# Fitting a minibinder to a tail assembly chaperone

This site on a tail assembly chaperone poses a mixed chemical problem. Aromatic and aliphatic side chains sit beside charged ones, so a binder must cover greasy surface without stranding charges away from water.

The target sequence was: MARLSAPQVLVLVEQPGSDDLTEYTVQTDNRDAIQWDVSRGRRGWPRFDEAPMLYMTFLAWHAMHRTGATRQSFDEFMAAAVEVKVLDQDGNAVDPADATADDVLANPTQPAAVTG

The starting design, a helical minibinder of 94 residues, was: MSFRSAIAQFLRDLRRGRYSERELRDFMRDLRREYRREGRSFGEILDTLERQLLYIVRNGGRAINNQQLFILYLIFNLYPEILDFARDYFRRRR

Here is the predicted structure of the unmutated complex.
């Protein structure tokens, strides 16, 4: 297993004193994931499957903070992050609706259609 | 086959009973070992993955709710090497 994969997260951040939103595409890495594990345990935050948006927002913030892209604290960043999405390998945002469109949810014995 | 389709196929295989709960636990143990060997620590994420996959195996044939599917979709897109490892792992288990 030679590839070190690292998530990209898209965040839409509200700027102070403005109606303008800034879009960031944030490359995260293992350092951000480790810090989530540490911070969640220390802060008593919900598990990933209970609060996936918190997880993704934290990864983006931590990566932006360590690279100097934001000077906001996590609490300030979280309050300003109006949208967060993970990007797939093709650079497309992963959407909950996309998951429900898959036939994984379908009963294997139910016909999709006889012909189209 | 697209990456999304590969995720869907893996989850369908689990749902249809292709892999036992024991096989899945062995896979997760080996996945955790590989992460430790590479100096990575995704304990909470891997714990979540295991819980969700075991739920599917234990409840095969039942509908998974949209939140569970979304969580799995997120994990595999956040860490796509996990799916590659799974496909290689289960291919090798003759």
């Amino acid at each position: 297993m030679a590839r070190l994969s690292a998530p990209q997260v898209l965040v839409l951040v509200e700027q102070p004193g403005s109606d303008d939103l800034t879009e960031y595409t944030v490359q995260t890495d293992n350092r951000d994931a480790i810090q989530w594990d540490v911070s969640r345990g220390r802060r008593g935050w919900p598990r990933f499957d209970e609060a996936p948006m918190l997880y993704m927002t934290f990864l983006a913030w931590h990566a932006m903070h360590r690279t100097g892209a934001t000077r906001q604290s996590f609490d300030e960043f979280m309050a300003a992050a109006v949208e967060v999405k993970v990007l797939d390998q093709d650079g497309n945002a992963v959407d909950p609706a996309d998951a429900t469109a898959d036939d994984v949810l379908a009963n294997p014995t139910q016909p999709a259609a006889v012909t189209g | 086959m697209s990456f999304r389709s590969a995720i869907a196929q893996f989850l369908r295989d689990l749902r249809r009973g292709r892999y036992s709960e024991r096989e899945l636990r062995d896979f997760m143990r080996d996945l955790r070992r590989e992460y430790r060997r590479e100096g990575r620590s995704f304990g909470e994420i891997l714990d979540t993955l295991e819980r969700q996959l075991l739920y599917i195996v234990r409840n095969g044939g039942r509908a998974i709710n949209n939140q569970q599917l979304f969580i799995l979709y997120l994990i595999f897109n956040l860490y796509p090497e996990i799916l590659d490892f799974a496909r290689d792992y289960f291919r090798r288990r003759r």

All structures and binding outcomes here were computed, and none was measured at the bench. Each mutant was made from the running best and compared with it, and every change refers to the binder.

## T48A, F70Y and L78M

Thr48 in helix 3 lay against target Phe48 and Asp49. In helix 4, Phe70 touched target Pro96, and Leu78 sat among target Pro7, Phe48, Tyr55 and Val86. Predicted binding was stronger, and all three changes were kept. Ala48 touched only target Asp49, Tyr70 added target Val94 and Asp95, and Met78 retained leucine's partners. Tyrosine's reach or methionine's flexibility may have helped, but neither was tested alone.

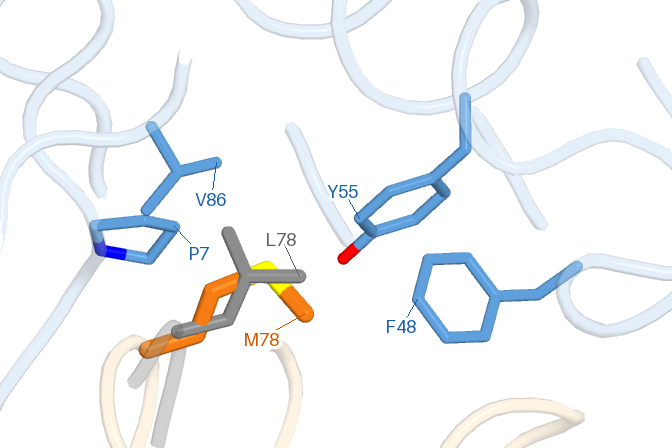
L78M, with the old side chain gray, the new one orange, and target Pro7, Phe48, Tyr55 and Val86 blue. The close-ups each come from a single predicted structure, whose polar contacts are dashed; some don't hold up in repeat predictions, and the text doesn't count them.

## R12Y

Arg12 in helix 1 rested on target Val104. The mutant scored level with the running best and was set aside. Tyrosine met target Asn107 and Pro108 instead, apparently an even trade of loop contacts.

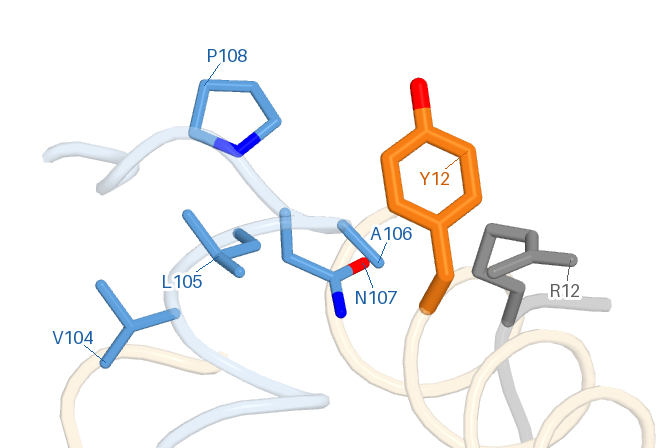
R12Y beside target Val104, Asn107 and Pro108.

## E38L and N66Y

Glu38 in helix 2 grazed target Met1, while Asn66 in helix 4 touched target Thr100. Predicted binding hardly moved, so neither change was kept. Leu38 reached target Leu4, and Tyr66 added target Pro96 and Leu105, yet the extra contact brought no evident benefit.

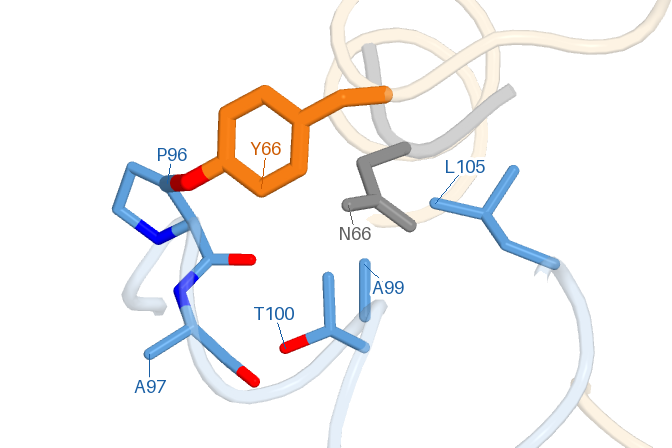
N66Y with target Pro96, Thr100 and Leu105.

## R4V, I71V and M78L

Arg4 in helix 1 touched target Asp98, Ile71 in helix 4 covered target Phe48, Asp49 and Pro52, and Met78 occupied its hydrophobic pocket. This mutant was predicted to bind worse and was dropped. Val4 nearly lost its partner, Val71 lost target Pro52, and Leu78 kept the same neighbors. Thinner packing is a plausible cause, though no single change can be blamed.

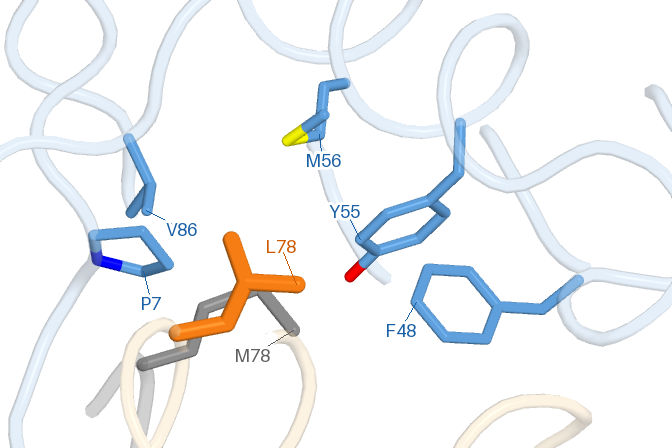
M78L among target Pro7, Phe48, Tyr55 and Val86.

## L11P

Leu11 in helix 1 leaned on target Leu105. Proline scored below the running best, so leucine stayed. Pro11 only brushed target Asp103. Lacking a backbone amide hydrogen, it probably disturbed the helix as well as giving up a nonpolar contact.

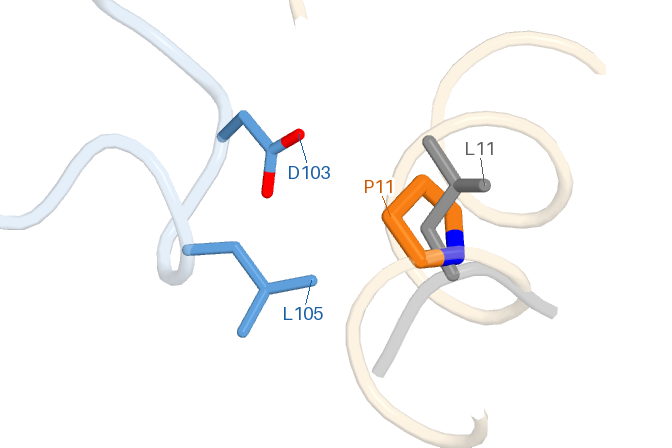
L11P near target Asp103 and Leu105.

## E44R and Q67S

Glu44 in helix 3 hydrogen-bonded to the target's Trp36 and Phe48 backbone, beside target Arg40 and Arg47. Gln67 in helix 4 skimmed target Asp49 and Pro52. Predicted binding weakened, and the pair was discarded. The binder shifted, and Ser67 had no lasting contact. Arg44 formed a salt bridge with target Asp37 but lost both hydrogen bonds and approached target Arg40. Those losses and charge repulsion likely contributed.

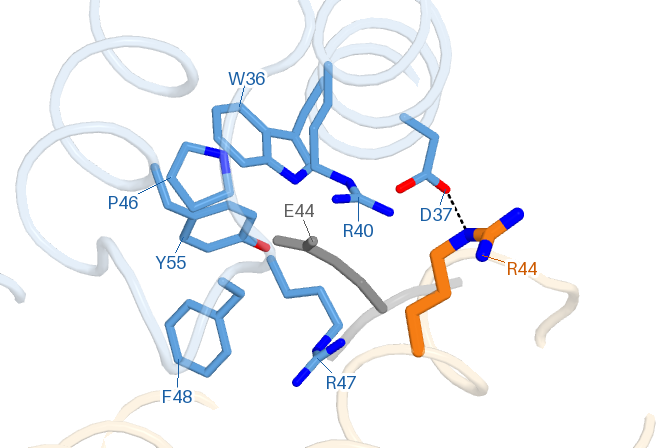
E44R with target Trp36, Asp37, Arg40 and Phe48.

## Q52I

Gln52 in helix 3 hydrogen-bonded to target Asp49. The prediction was essentially unchanged, and glutamine remained. Isoleucine found no stable partner, suggesting that the bond was worth little, perhaps because water could replace it.

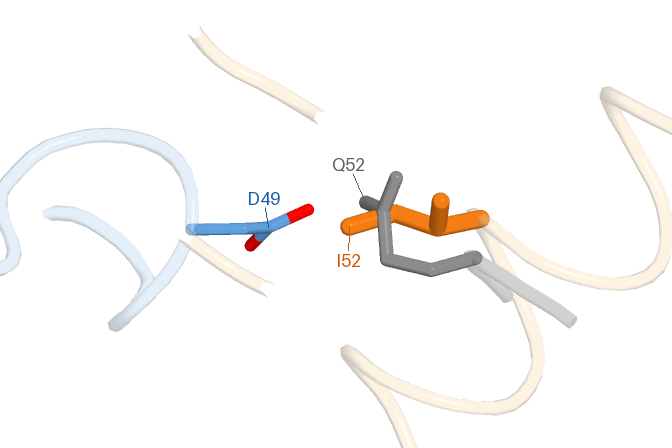
Q52I beside target Asp49.

## E44D

Glu44 still held the target's Trp36 and Phe48 backbone. Aspartate, one methylene shorter, was predicted to bind better and joined the running best. It preserved both hydrogen bonds and gained a salt bridge with target Arg40, while the backbones of binder Gly43 and Asp44 bonded to target Asp37. The shorter acid probably let the start of helix 3 settle closer.

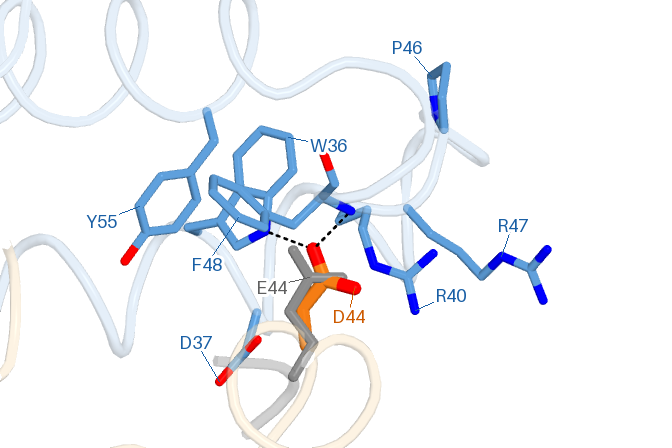
E44D with target Trp36, Asp37, Arg40 and Phe48.

## F3R

Phe3 in helix 1 lay against target Gln89. Arginine scored about the same and was not adopted. It made only glancing contact there, so the ring had probably contributed little.

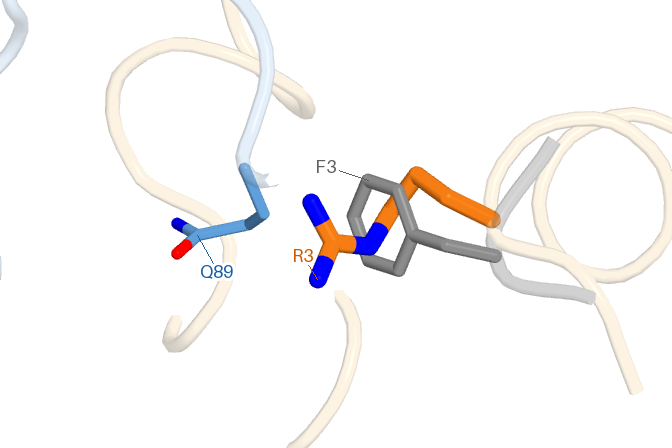
F3R near target Gln89.

## R12V

In the running best, Arg12 now just grazed target Ala106. Valine left predicted binding much as it was and was not kept. It touched target Val104, apparently too peripheral a contact to matter.

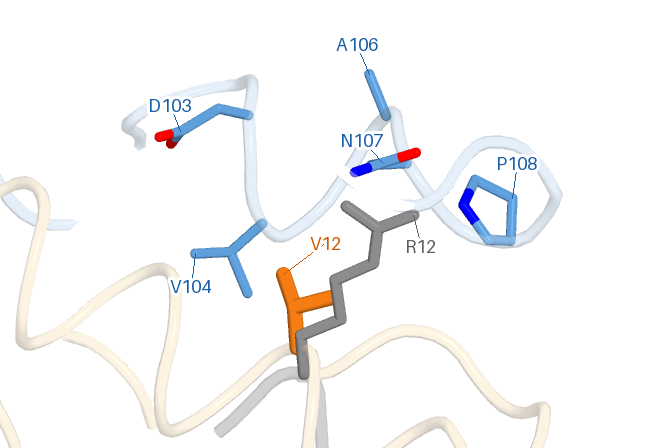
R12V beside target Val104 and Ala106.

## Y73F

Tyr73 in helix 4 touched target Ala99 and Asp102. The mutant scored on a par with the running best, and tyrosine stayed. Phenylalanine retained only target Ala99, which suggests that the hydroxyl was dispensable.

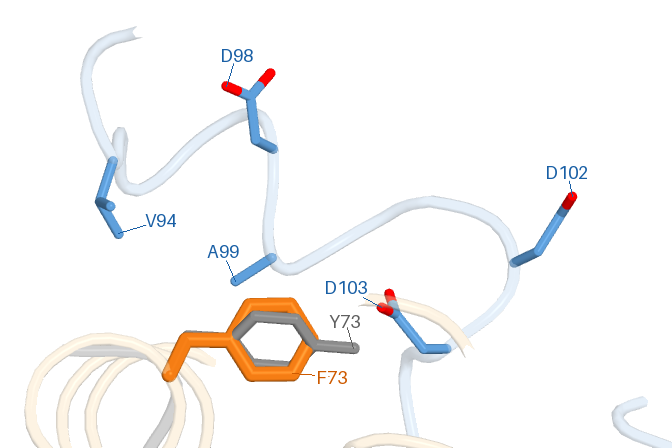
Y73F with target Ala99 and Asp102.

## G39A and D44E

The backbone of Gly39, in the loop before helix 3, bonded to target Asn30, and Asp44 held its polar network. Predicted binding was weaker, so both changes were dropped. Ala39 lost its bond. Glu44 kept the salt bridge with target Arg40, but binder residues 41, 43 and 44 all lost hydrogen bonds to target Asp37. Close backbone fit thus seemed to matter beyond charge, although either change could have spoiled it.

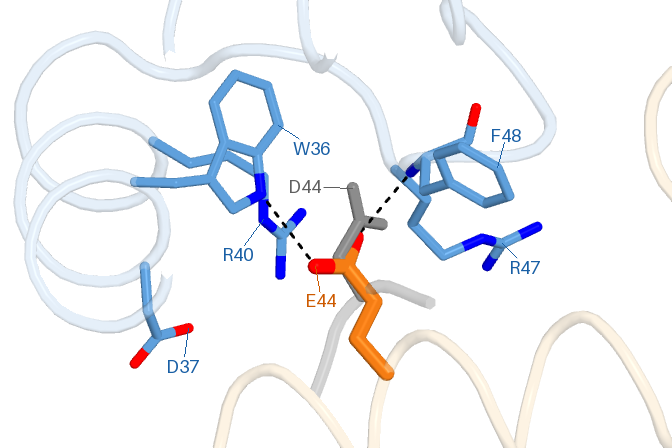
D44E with target Trp36, Asp37 and Arg40.

## R12Y, L69F and Y79N

Arg12 brushed target Ala106, and Leu69 in helix 4 touched target Asp103. Tyr79, in the following loop, met target Pro7 and hydrogen-bonded to target Tyr55. The mutant was predicted to bind about equally well and was set aside. Tyr12 had no steady partner and Asn79 merely skimmed target Ser5, while Phe69 covered target Ala99, Val104 and Leu105. Gains and losses may have cancelled.

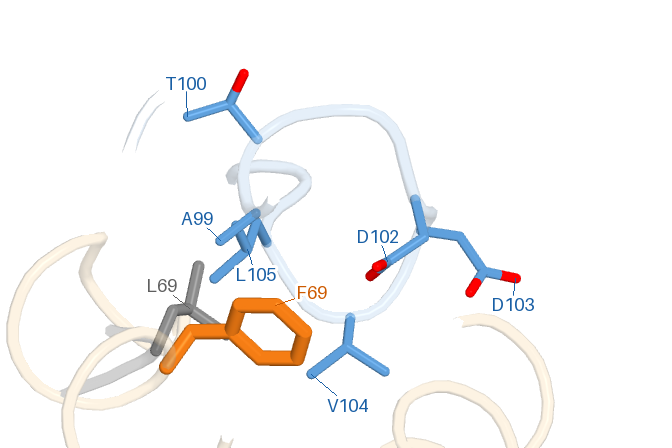
L69F among target Ala99, Val104 and Leu105.

## I75A

Ile75 in helix 4 pressed against target Phe48. Alanine scored below the running best and was rejected. It made no consistent target contact, so its lone methyl group probably left part of the aromatic ring uncovered.

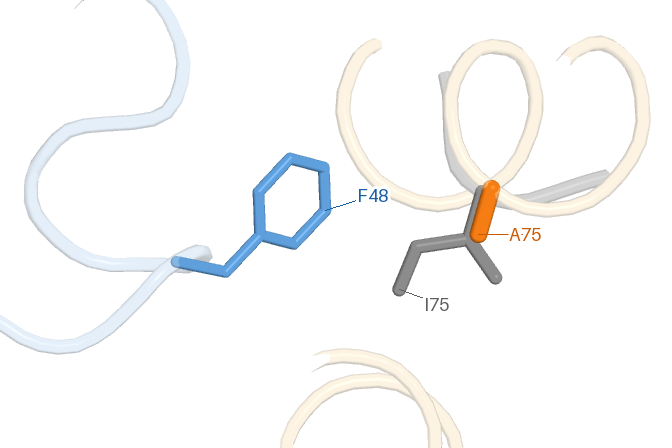
I75A beside target Phe48.

## I71F

Ile71 lay across target Phe48, Asp49 and Pro52. Phenylalanine was predicted to bind worse, and isoleucine remained. The new ring lost target Phe48, and binder Leu74 lost target Pro52. Although hydrophobic, phenylalanine was likely too bulky for this space.

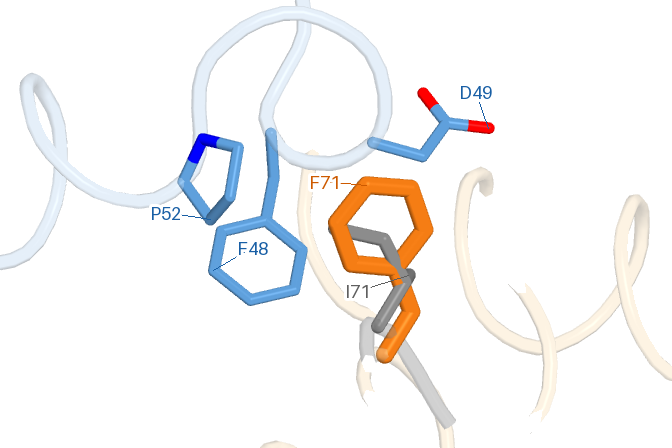
I71F with target Phe48, Asp49 and Pro52.

## M78R

Met78 nestled among target Pro7, Phe48, Tyr55 and Val86. Predicted binding was far weaker with arginine, which was discarded. Of those partners it kept only Pro7. The largely nonpolar pocket presumably could not compensate a charged group for losing its water.

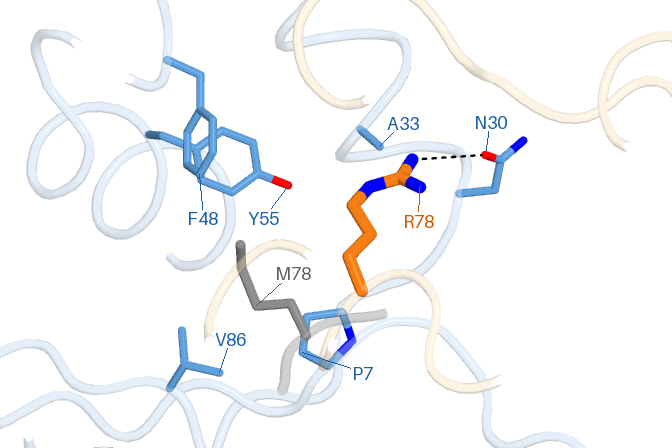
M78R with target Pro7, Phe48, Tyr55 and Val86.

## R12A, I71T and P80K

Arg12 grazed target Ala106, Ile71 covered target Phe48, Asp49 and Pro52, and Pro80 in helix 5 touched target Gln89. The mutant scored about even, and nothing was carried forward. Ala12 settled against target Ala106, and Lys80 added a backbone bond to target Ser5. Thr71 lost target Pro52 but held Phe48 and Asp49. Its branched shape may have sufficed, or the other changes may have masked a cost.

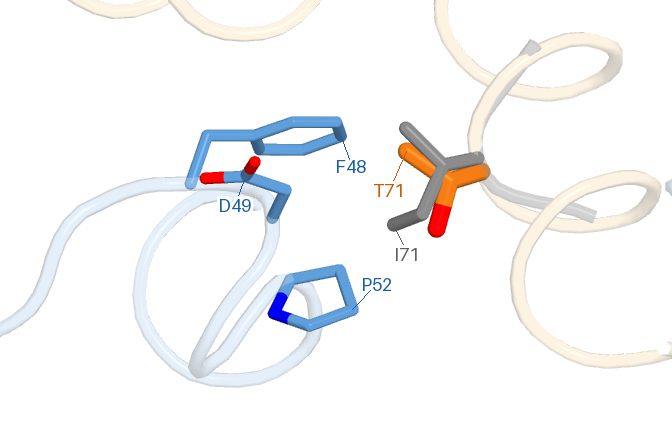
I71T with target Phe48, Asp49 and Pro52.

## A8L and E81D

Ala8 in helix 1 touched target Asp102, and Glu81 in helix 5 hydrogen-bonded to target Ser5. The pair scored above the running best, and both were kept. Leu8 reached target Ala99, while Asp81 lost the hydrogen bond. Binder Leu11 and Arg12 gained contact with target Leu105, and Arg12 formed a salt bridge with target Asp102. Helix 1 may have seated better, but the changes were not tested separately.

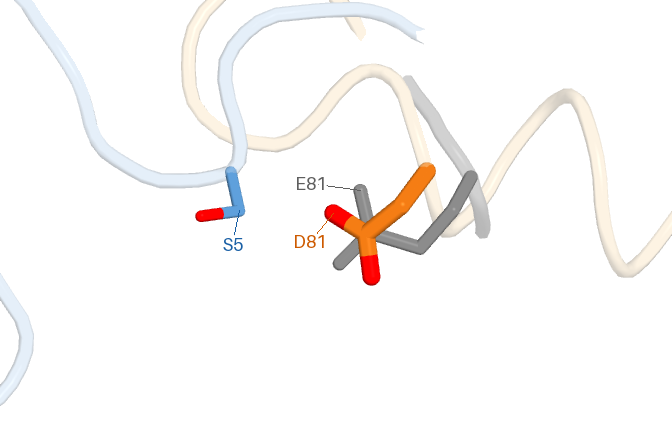
E81D near target Ser5.

## The resulting design and what the target favors

The overall best carried A8L, E44D, T48A, F70Y, L78M and E81D, and its predicted binding was far stronger than that of the starting design.

Its sequence was: MSFRSAILQFLRDLRRGRYSERELRDFMRDLRREYRREGRSFGDILDALERQLLYIVRNGGRAINNQQLYILYLIFNMYPDILDFARDYFRRRR

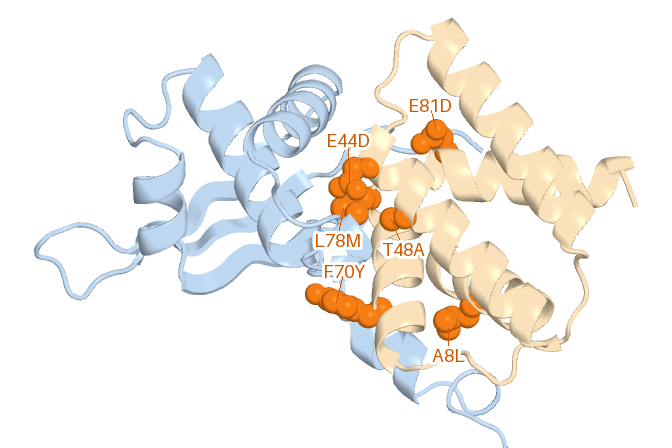
The final complex, with the target pale blue, the binder pale orange and side chains that differ from the start as orange spheres.

The predictions favored a snug nonpolar face around target Phe48. On the binder, that meant a compact branched residue at 71, isoleucine's bulk at 75, and a hydrophobic chain such as methionine at 78. Binder Ile45 and Leu74 shared this face but were never varied. Beside it, the predictions preferred a short acid at binder position 44, bonded to target Trp36, Arg40 and the Phe48 backbone, with the nearby binder backbone close to target Asp37.

Binder positions 3, 12, 52 and 73 tolerated the replacements tried, and extra peripheral contacts did not reliably help. The predictions argued most strongly against arginine at 78. They also disfavored an aromatic ring at 71, truncation at 75, proline at 11 and, less certainly, a positive charge at 44.